# Editing a nanobody against Immunity protein 70

The starting design is a 124-residue nanobody (VHH), modelled against a mostly helical patch of Immunity protein 70 from Actinomycetes. Nothing here is measured: the complexes are predictions, and each edit is judged by how its computed interface scores.

Target: MSGGREQTVEEALDELRSEFGADDGSFLLQLRIDLTWDRAAFARLAAAMRVVCERYDRREAPDRWLVEGFRSIPSWVAGHTAHPSFPRPEPESYYVASLDRLRDLAACFLHGIK

Starting nanobody: QVQLQESGGGLVQAGGSLRLSCTTSGFTSSIFSISWFRQAPGEEREFVGAILVLFNITDYADSVKGRFTISRDNAKNTFYLQMNSLKTEDTAVYYCAKRKPGGYFSSAEDYDYWGQGTQVTVSS

Structure prediction before any mutation:
Amino acid sequence: MSGGREQTVEEALDELRSEFGADDGSFLLQLRIDLTWDRAAFARLAAAMRVVCERYDRREAPDRWLVEGFRSIPSWVAGHTAHPSFPRPEPESYYVASLDRLRDLAACFLHGIK
Amino acid sequence: QVQLQESGGGLVQAGGSLRLSCTTSGFTSSIFSISWFRQAPGEEREFVGAILVLFNITDYADSVKGRFTISRDNAKNTFYLQMNSLKTEDTAVYYCAKRKPGGYFSSAEDYDYWGQGTQVTVSS
């Protein structure tokens, strides 16, 4: 076995249900309510998006909440954090890379779904 | 703490329409997601639909798609279930509910706050 247990698709979907449902501790809710970029929460979100983009079984149509969540998240995050008063995470290179990662992950999952 | 209360139920003929309300209280901030369930006599609670407010996403059970619509009041204290083209099999007690962290949207056991319910009766 390679090192450490990988996150399952079901565990990743749990994380995305938490995020898109705006549960306490989610990255998206903290951005919206607390004006806070929680780097640990972002890492959990991005990891879950990657697992789903790479391993979700597309032979069955994904639920609408999942598709629309992936479609919305890059522009929602970019738009919400573009406000001059938002305390963007430092360094700026981390922030820019994080936005790019969200766009790449969304594109990965949405390929062929429309 | 979260408190939910449904209203707007009643008797309606098949083919008719009805709008239910879910009023929220006890929050320090706006609610960003809510689901509707229904329960016919002798049955388990059945998922009807959900609204995820951050991205304005709604999702519905196959049995109600195209007939039911979930929305939120701009004041952000009330959610609605608009029910059109009602059928006798839509007869049930309707509940609004708030999901546990990470829970499935369609599984009643993953919800920890429930309203008291409102009866909808569809006559032929």

Numbering runs sequentially along each chain, without an antibody scheme. The binder's CDR2 sets Leu52, Leu54 and Phe55 against a hydrophobic surface that includes target Phe20, Leu28 and Trp76. Beside them, Phe32 of CDR1 covers target Leu29 and Ile33. CDR3 meets a more polar region around target Arg17 and Asp23.

Each variant is built on the running best and compared with it.

## 1. R99K and Y104G

Binder Arg99 forms a salt bridge with target Asp23 and a hydrogen bond to the backbone of target Arg17. Binder Tyr104 lies against that arginine and hydrogen-bonds to target Glu10. Replacing both gives a predicted loss.

Lys99 keeps the salt bridge but misses the backbone bond, while Gly104 hardly reaches the target. Binder Phe32 and Leu54 lose contacts too. A looser hold on Arg17 is a plausible cause, and either edit could contribute.

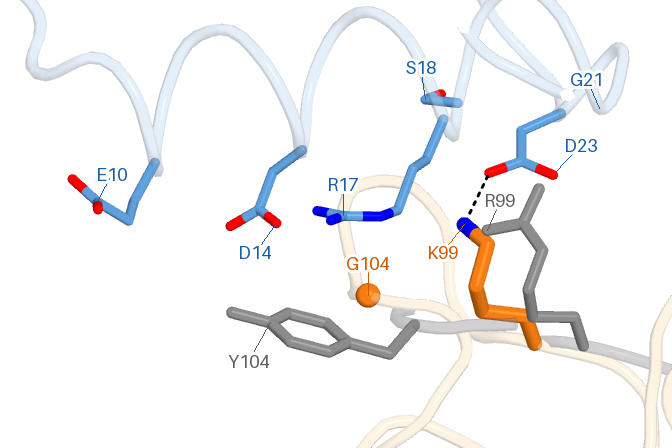
R99K and Y104G near target Glu10, Arg17 and Asp23, with old side chains gray, new ones orange and target residues blue. Only one of the repeated predictions is pictured each time, with dashes for its possible hydrogen bonds; the text counts only contacts that most of the models share.

## 2. S33G and L54K

Binder Ser33 hydrogen-bonds to the backbone of target Gly21. Leu54 rests on target Ala22, Leu28 and Arg32, and its backbone bonds to target Trp76. The variant scores far below the running best.

No reliable pose emerges. Lysine may put a charge on a largely nonpolar surface near an arginine, but glycine also removes a hydroxyl and could loosen CDR1.

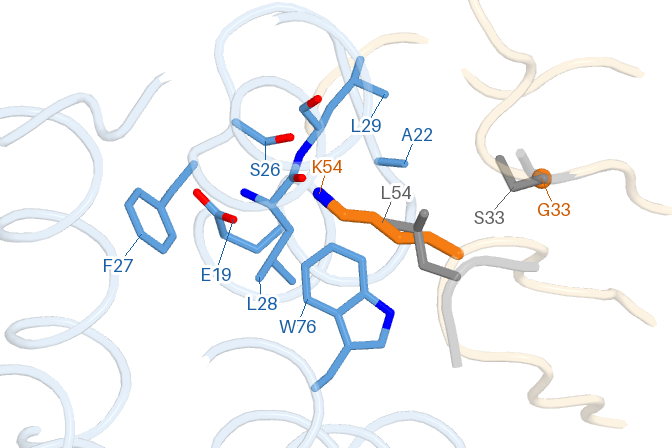
L54K and S33G laid onto the earlier design's pose, near target Ala22, Leu28 and Trp76.

## 3. F32D, F55Y and R99D

Binder Phe32 touches target Ala22, Leu29, Arg32 and Ile33. Phe55 sits in a pocket of target Phe20, Leu28, Gly69, Ser72, Ile73 and Trp76, and Arg99 pairs with target Asp23. Together the edits are computed to be strongly unfavorable.

The binder's placement becomes uncertain. All three edits are suspect: one puts a charge on a greasy patch, one adds a hydroxyl to the pocket, and one turns a salt bridge into likely repulsion.

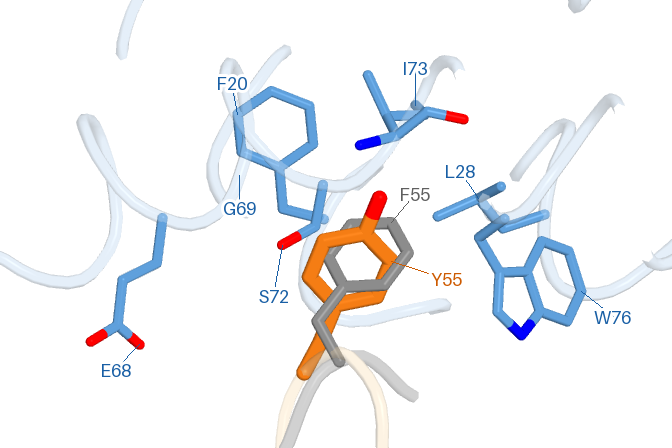
F55Y among target Phe20, Leu28, Ile73 and Trp76.

## 4. F32M, L52D and F55P

These edits replace three hydrophobic binder residues: Phe32 on the target's Leu29 patch, Leu52 on target Phe20, and Phe55 in the pocket. The result is a large predicted loss.

There is no dependable pose to read contacts from. Aspartate beside Phe20 would be costly to strip of water, and proline could distort CDR2, though this variant cannot separate their effects from methionine's.

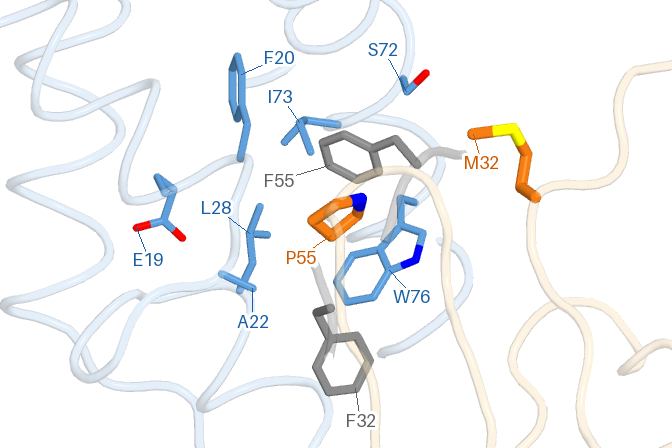
F55P and F32M with target Phe20, Ala22, Leu28 and Trp76.

## 5. L54H and D59E

Binder Leu54 lies across target Ala22, Leu28 and Arg32, whereas Asp59 only grazes target Asp63, Arg64 and Trp65. This pair scores below the running best.

His54 hydrogen-bonds to target Arg32, and Glu59 to the backbone of target Trp65. However, Glu59 also approaches the like charge of Asp63, and binder Phe32 gives up much of its packing as binder Ile31 moves in. Those costs may outweigh the new bonds.

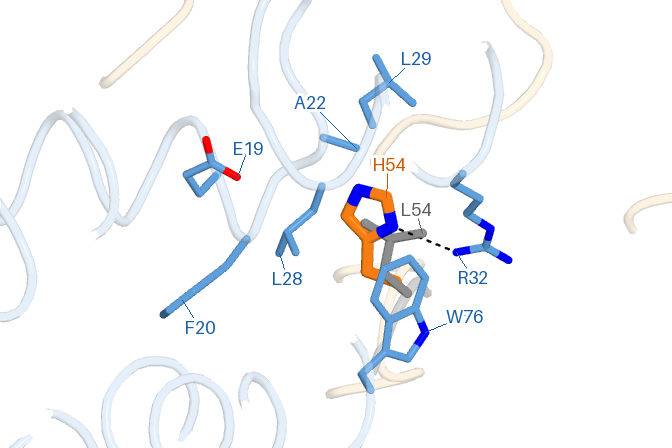
L54H beside target Ala22, Leu28, Leu29 and Arg32.

## 6. S33L, F55Y and K100L

Binder Ser33 bonds to the backbone of target Gly21, Phe55 fills the pocket, and Lys100 just brushes target Asp23. The combination is computed to be highly unfavorable.

With no trustworthy pose, the explanation is tentative. Leucine may be too bulky so near the target backbone, and the tyrosine hydroxyl may suit the pocket poorly.

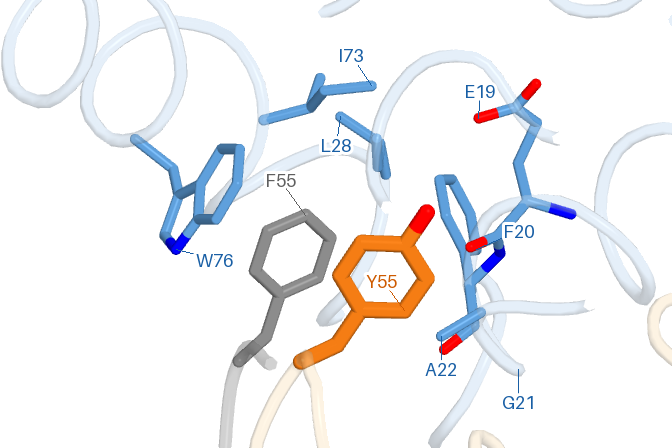
F55Y laid onto the earlier design's pose, with target Phe20, Leu28, Ile73 and Trp76.

## 7. Y104Q

Binder Tyr104 leans on target Arg17 and hydrogen-bonds to target Glu10. Glutamine brings a predicted gain, and Y104Q is carried forward.

Gln104 still lies against Arg17 but has no bond to Glu10. Elsewhere, binder Asp59 settles on target Arg64, and binder Ser33 loses its hydrogen bond. A flexible polar chain may fit alongside Arg17 more easily than a rigid ring.

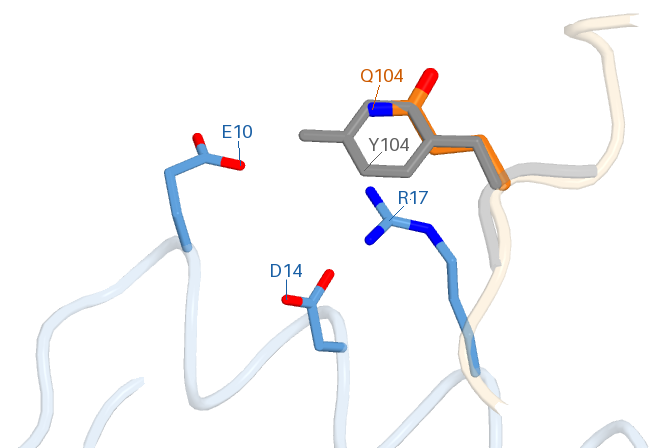
Y104Q with target Glu10, Asp14 and Arg17.

## 8. I57V and P101A

Binder Ile57 touches target Glu68, and Pro101 touches target Asp23. With both trimmed, the variant scores below the running best.

The smaller residues keep the same partners, so their contacts do not explain the result. Binder Leu52 gains target Trp65, while binder Asp59 nears the negative charge of target Asp63. That repulsion, or a floppier CDR3 without proline, might matter.

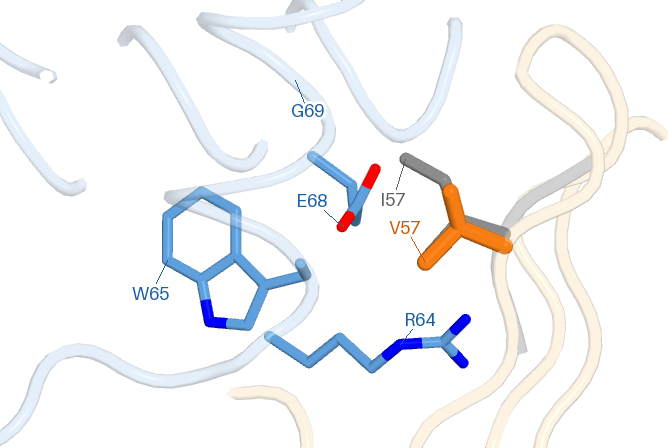
I57V near target Trp65 and Glu68.

## 9. Q104G

This edit removes the side chain of binder Gln104, which runs along target Arg17. It is computed to be unfavorable.

Glycine makes only glancing contact with Arg17, and binder Pro101 comes off target Asp23. As a lone edit, it suggests that the side chain is useful here, whether by covering Arg17 or by restraining the loop.

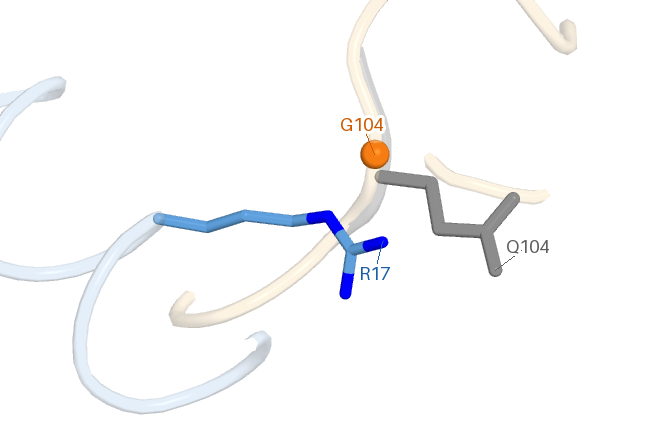
Q104G beside target Arg17.

## 10. F55Y, T58V and R99T

Binder Phe55 occupies the pocket, Thr58 bonds through its backbone to target Arg64, and Arg99 links target Arg17 and Asp23. A large predicted loss follows.

The pose is too uncertain to interpret. Valine could in principle keep a backbone bond, but threonine has neither arginine's reach nor its charge. F55Y has now appeared in three large predicted losses, always with other edits, so its own effect is unresolved.

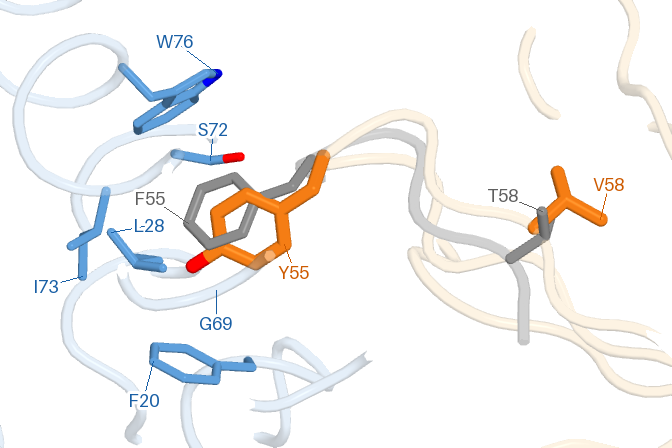
F55Y and T58V with target Phe20, Leu28, Ser72 and Trp76.

## 11. F32Y and F55L

Binder Phe32 now covers target Ala22, Leu29 and Ile33, while Phe55 spans the pocket from target Phe20 to Gly69 and Ile73. The variant scores above the running best, and both edits are kept.

Tyr32 holds the same partners. Leu55 retains target Phe20, Leu28, Ser72 and Trp76 but lets go of Gly69 and Ile73. Binder Leu54 gains target Leu29, and binder Asp59 bonds to the backbone of target Trp65. A smaller hydrophobic residue may let CDR2 seat better, although the credit could belong to either edit.

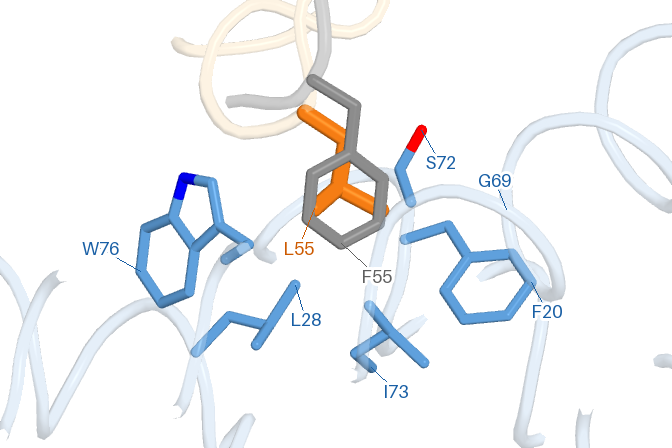
F55L among target Phe20, Leu28, Ser72 and Trp76.

## 12. L54M, I57N and P101R

Binder Leu54 contacts target Ala22, Leu28, Leu29, Arg32 and Trp76. Ile57 rests on target Trp65 and Glu68, and Pro101 skims target Asp23. Changing all three yields a predicted loss.

Met54 reproduces leucine's contacts. Asn57 bonds to the Trp65 backbone but leaves Glu68, and Arg101 finds no firm partner. Binder Gly102 loses its backbone bond to Asp23, although binder Lys98 gains a salt bridge there. The new polar contacts apparently fail to repay what is lost.

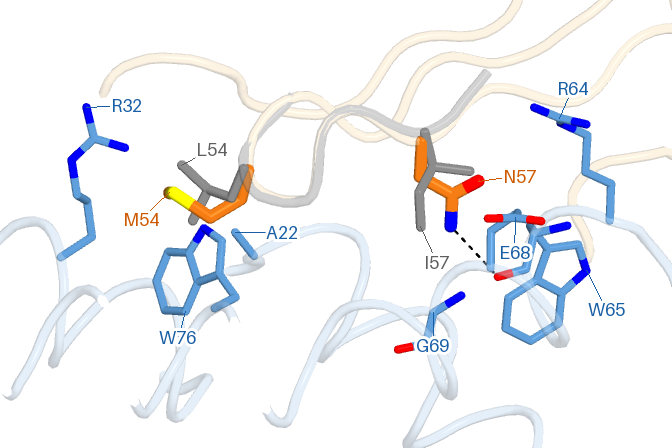
L54M and I57N with target Arg32, Trp65, Glu68 and Trp76.

## 13. Y32D, G102Y and F105Y

Binder Tyr32 covers target Ala22, Leu29 and Ile33. The Gly102 backbone bonds to target Asp23, and Phe105 touches target Arg17 and Trp65. This variant scores far below the running best.

Both new tyrosines preserve the old contacts, with Tyr102 adding target Ser18 and Tyr105 a bond to the Arg17 backbone. Asp32 keeps only Ala22, and binder Leu54 also loses Leu29. Uncovering that hydrophobic patch seems the likeliest cause, though it is not isolated.

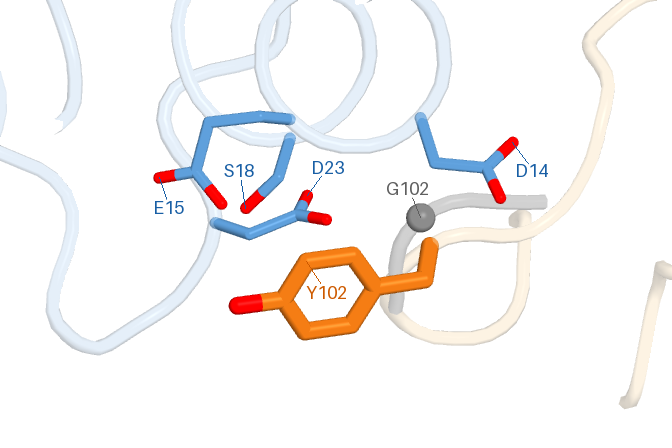
G102Y near target Ser18 and Asp23.

## 14. K100R, Q104R and S106D

Binder Gln104 lies on target Arg17, while Lys100 and Ser106 have no consistent target partner. The edits are computed to be favorable, and all three join the running best.

The contacts offer little explanation. Arg100 stays uninvolved, Arg104 rests on Arg17 as glutamine did, and Asp106 even sits near the like charge of target Asp63. Arginines can stack, and nearby target acids might welcome Arg104, but that is conjecture.

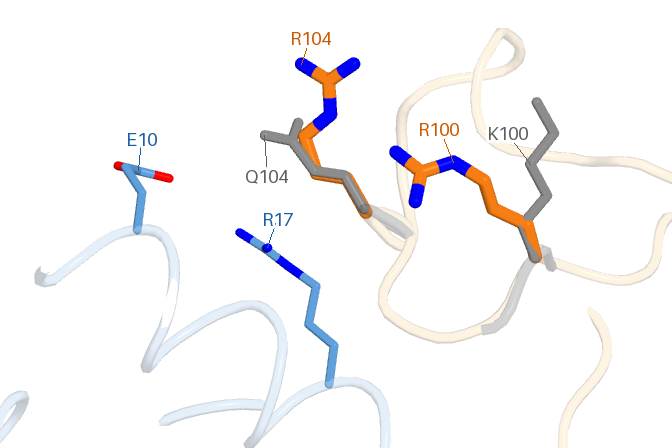
Q104R and K100R with target Glu10 and Arg17.

## 15. Y32M

Methionine replaces the ring of binder Tyr32, which lies over target Ala22, Leu29 and Ile33. The variant scores about level with the running best, so tyrosine stays.

Met32 holds Ala22 and Leu29 but not Ile33, and a few contacts shift elsewhere. The position seems to need nonpolar bulk more than an aromatic ring. In hindsight, methionine is an unlikely culprit in variant 4.

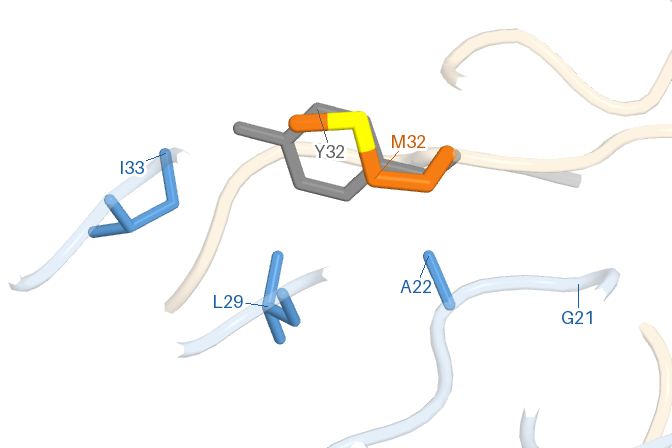
Y32M beside target Ala22, Leu29 and Ile33.

## 16. R104Y

Binder Arg104, lying against target Arg17, reverts to the starting tyrosine. This produces a large predicted loss.

Tyr104 still touches Arg17 and recovers the bond to target Glu10, and binder Gly102 gains a backbone bond to Arg17. Yet binder Ser33 comes off target Gly21, and binder Leu54 off target Arg32. Accommodating the ring may shift the rest of the interface, which would agree with variant 7.

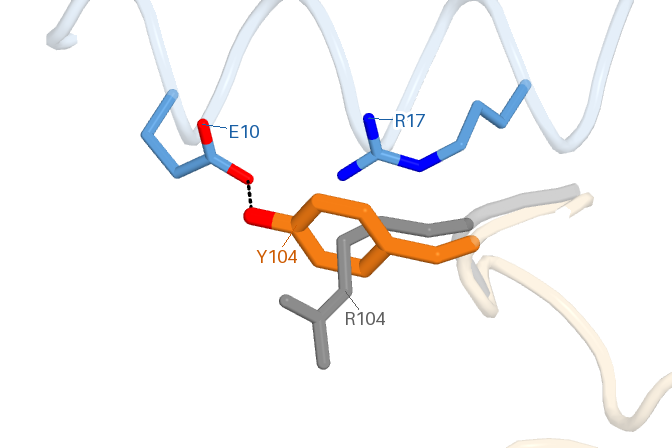
R104Y with target Glu10 and Arg17.

## 17. R99K and F105L

Binder Arg99 ties the backbone of target Arg17 to target Asp23, and Phe105 lies against target Arg17 and Trp65. The pair scores below the running best and is not kept.

Lys99 scarcely reaches either partner, and Leu105 retains only Trp65. Binder Gly102 also loses a backbone bond to target Ser18. As in variant 1, lysine misses the Arg17 backbone, suggesting that positive charge alone is insufficient, though the lost ring may share the blame.

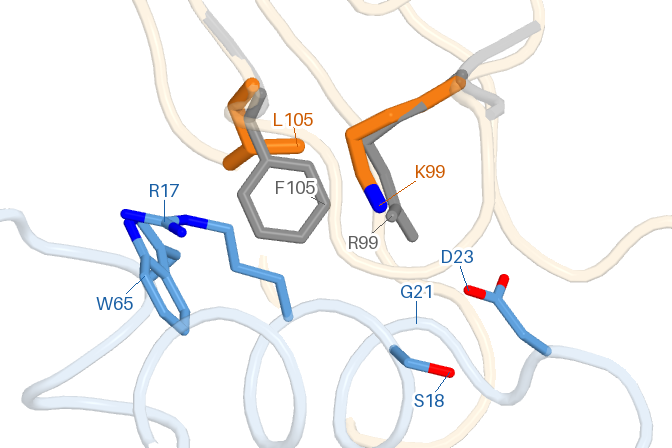
R99K and F105L near target Arg17, Asp23 and Trp65.

## The resulting design and what the target wants

The overall best is variant 14, which carries F32Y, F55L, K100R, Y104R and S106D relative to the start. It scores far above the starting design, and its interface is predicted with confidence.

Final nanobody: QVQLQESGGGLVQAGGSLRLSCTTSGFTSSIYSISWFRQAPGEEREFVGAILVLLNITDYADSVKGRFTISRDNAKNTFYLQMNSLKTEDTAVYYCAKRRPGGRFDSAEDYDYWGQGTQVTVSS

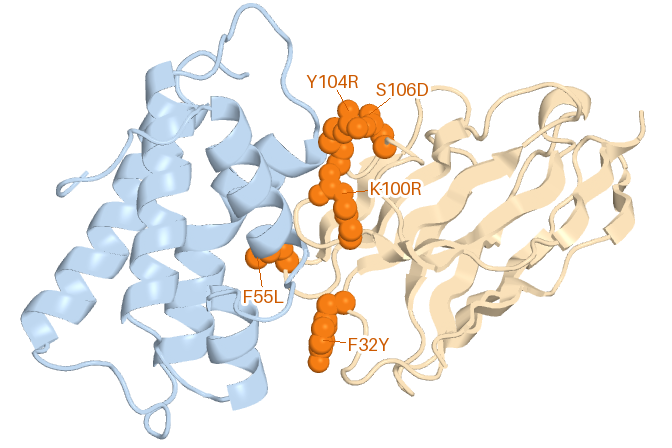
The whole final complex, with the target pale blue, the binder pale orange and side chains that differ from the start as orange spheres.

The predictions favor a nonpolar CDR2, with leucines at binder positions 52, 54 and 55 covering target Phe20, Leu28 and Trp76. Binder Ile57 and the backbone bond from Thr58 to target Arg64 extend that surface. Binder position 32 does well with a sizable uncharged side chain over target Ala22 and Leu29, where tyrosine and methionine score alike.

On the polar side, they favor binder Arg99 bridging target Asp23 and the Arg17 backbone, supported by binder Phe105 and the backbone of Gly102. Binder position 104 has the clearest evidence from single edits: a long, flexible glutamine or arginine along Arg17 scores above tyrosine, and cutting glutamine back to glycine is a predicted loss.

The predictions argue against charges at binder positions 32, 52 and 54, tyrosine or proline at 55, and replacing Arg99, although all of those warnings come from combined edits. They also caution against chasing hydrogen bonds at the expense of packing, since several variants gain a bond and still score below the running best.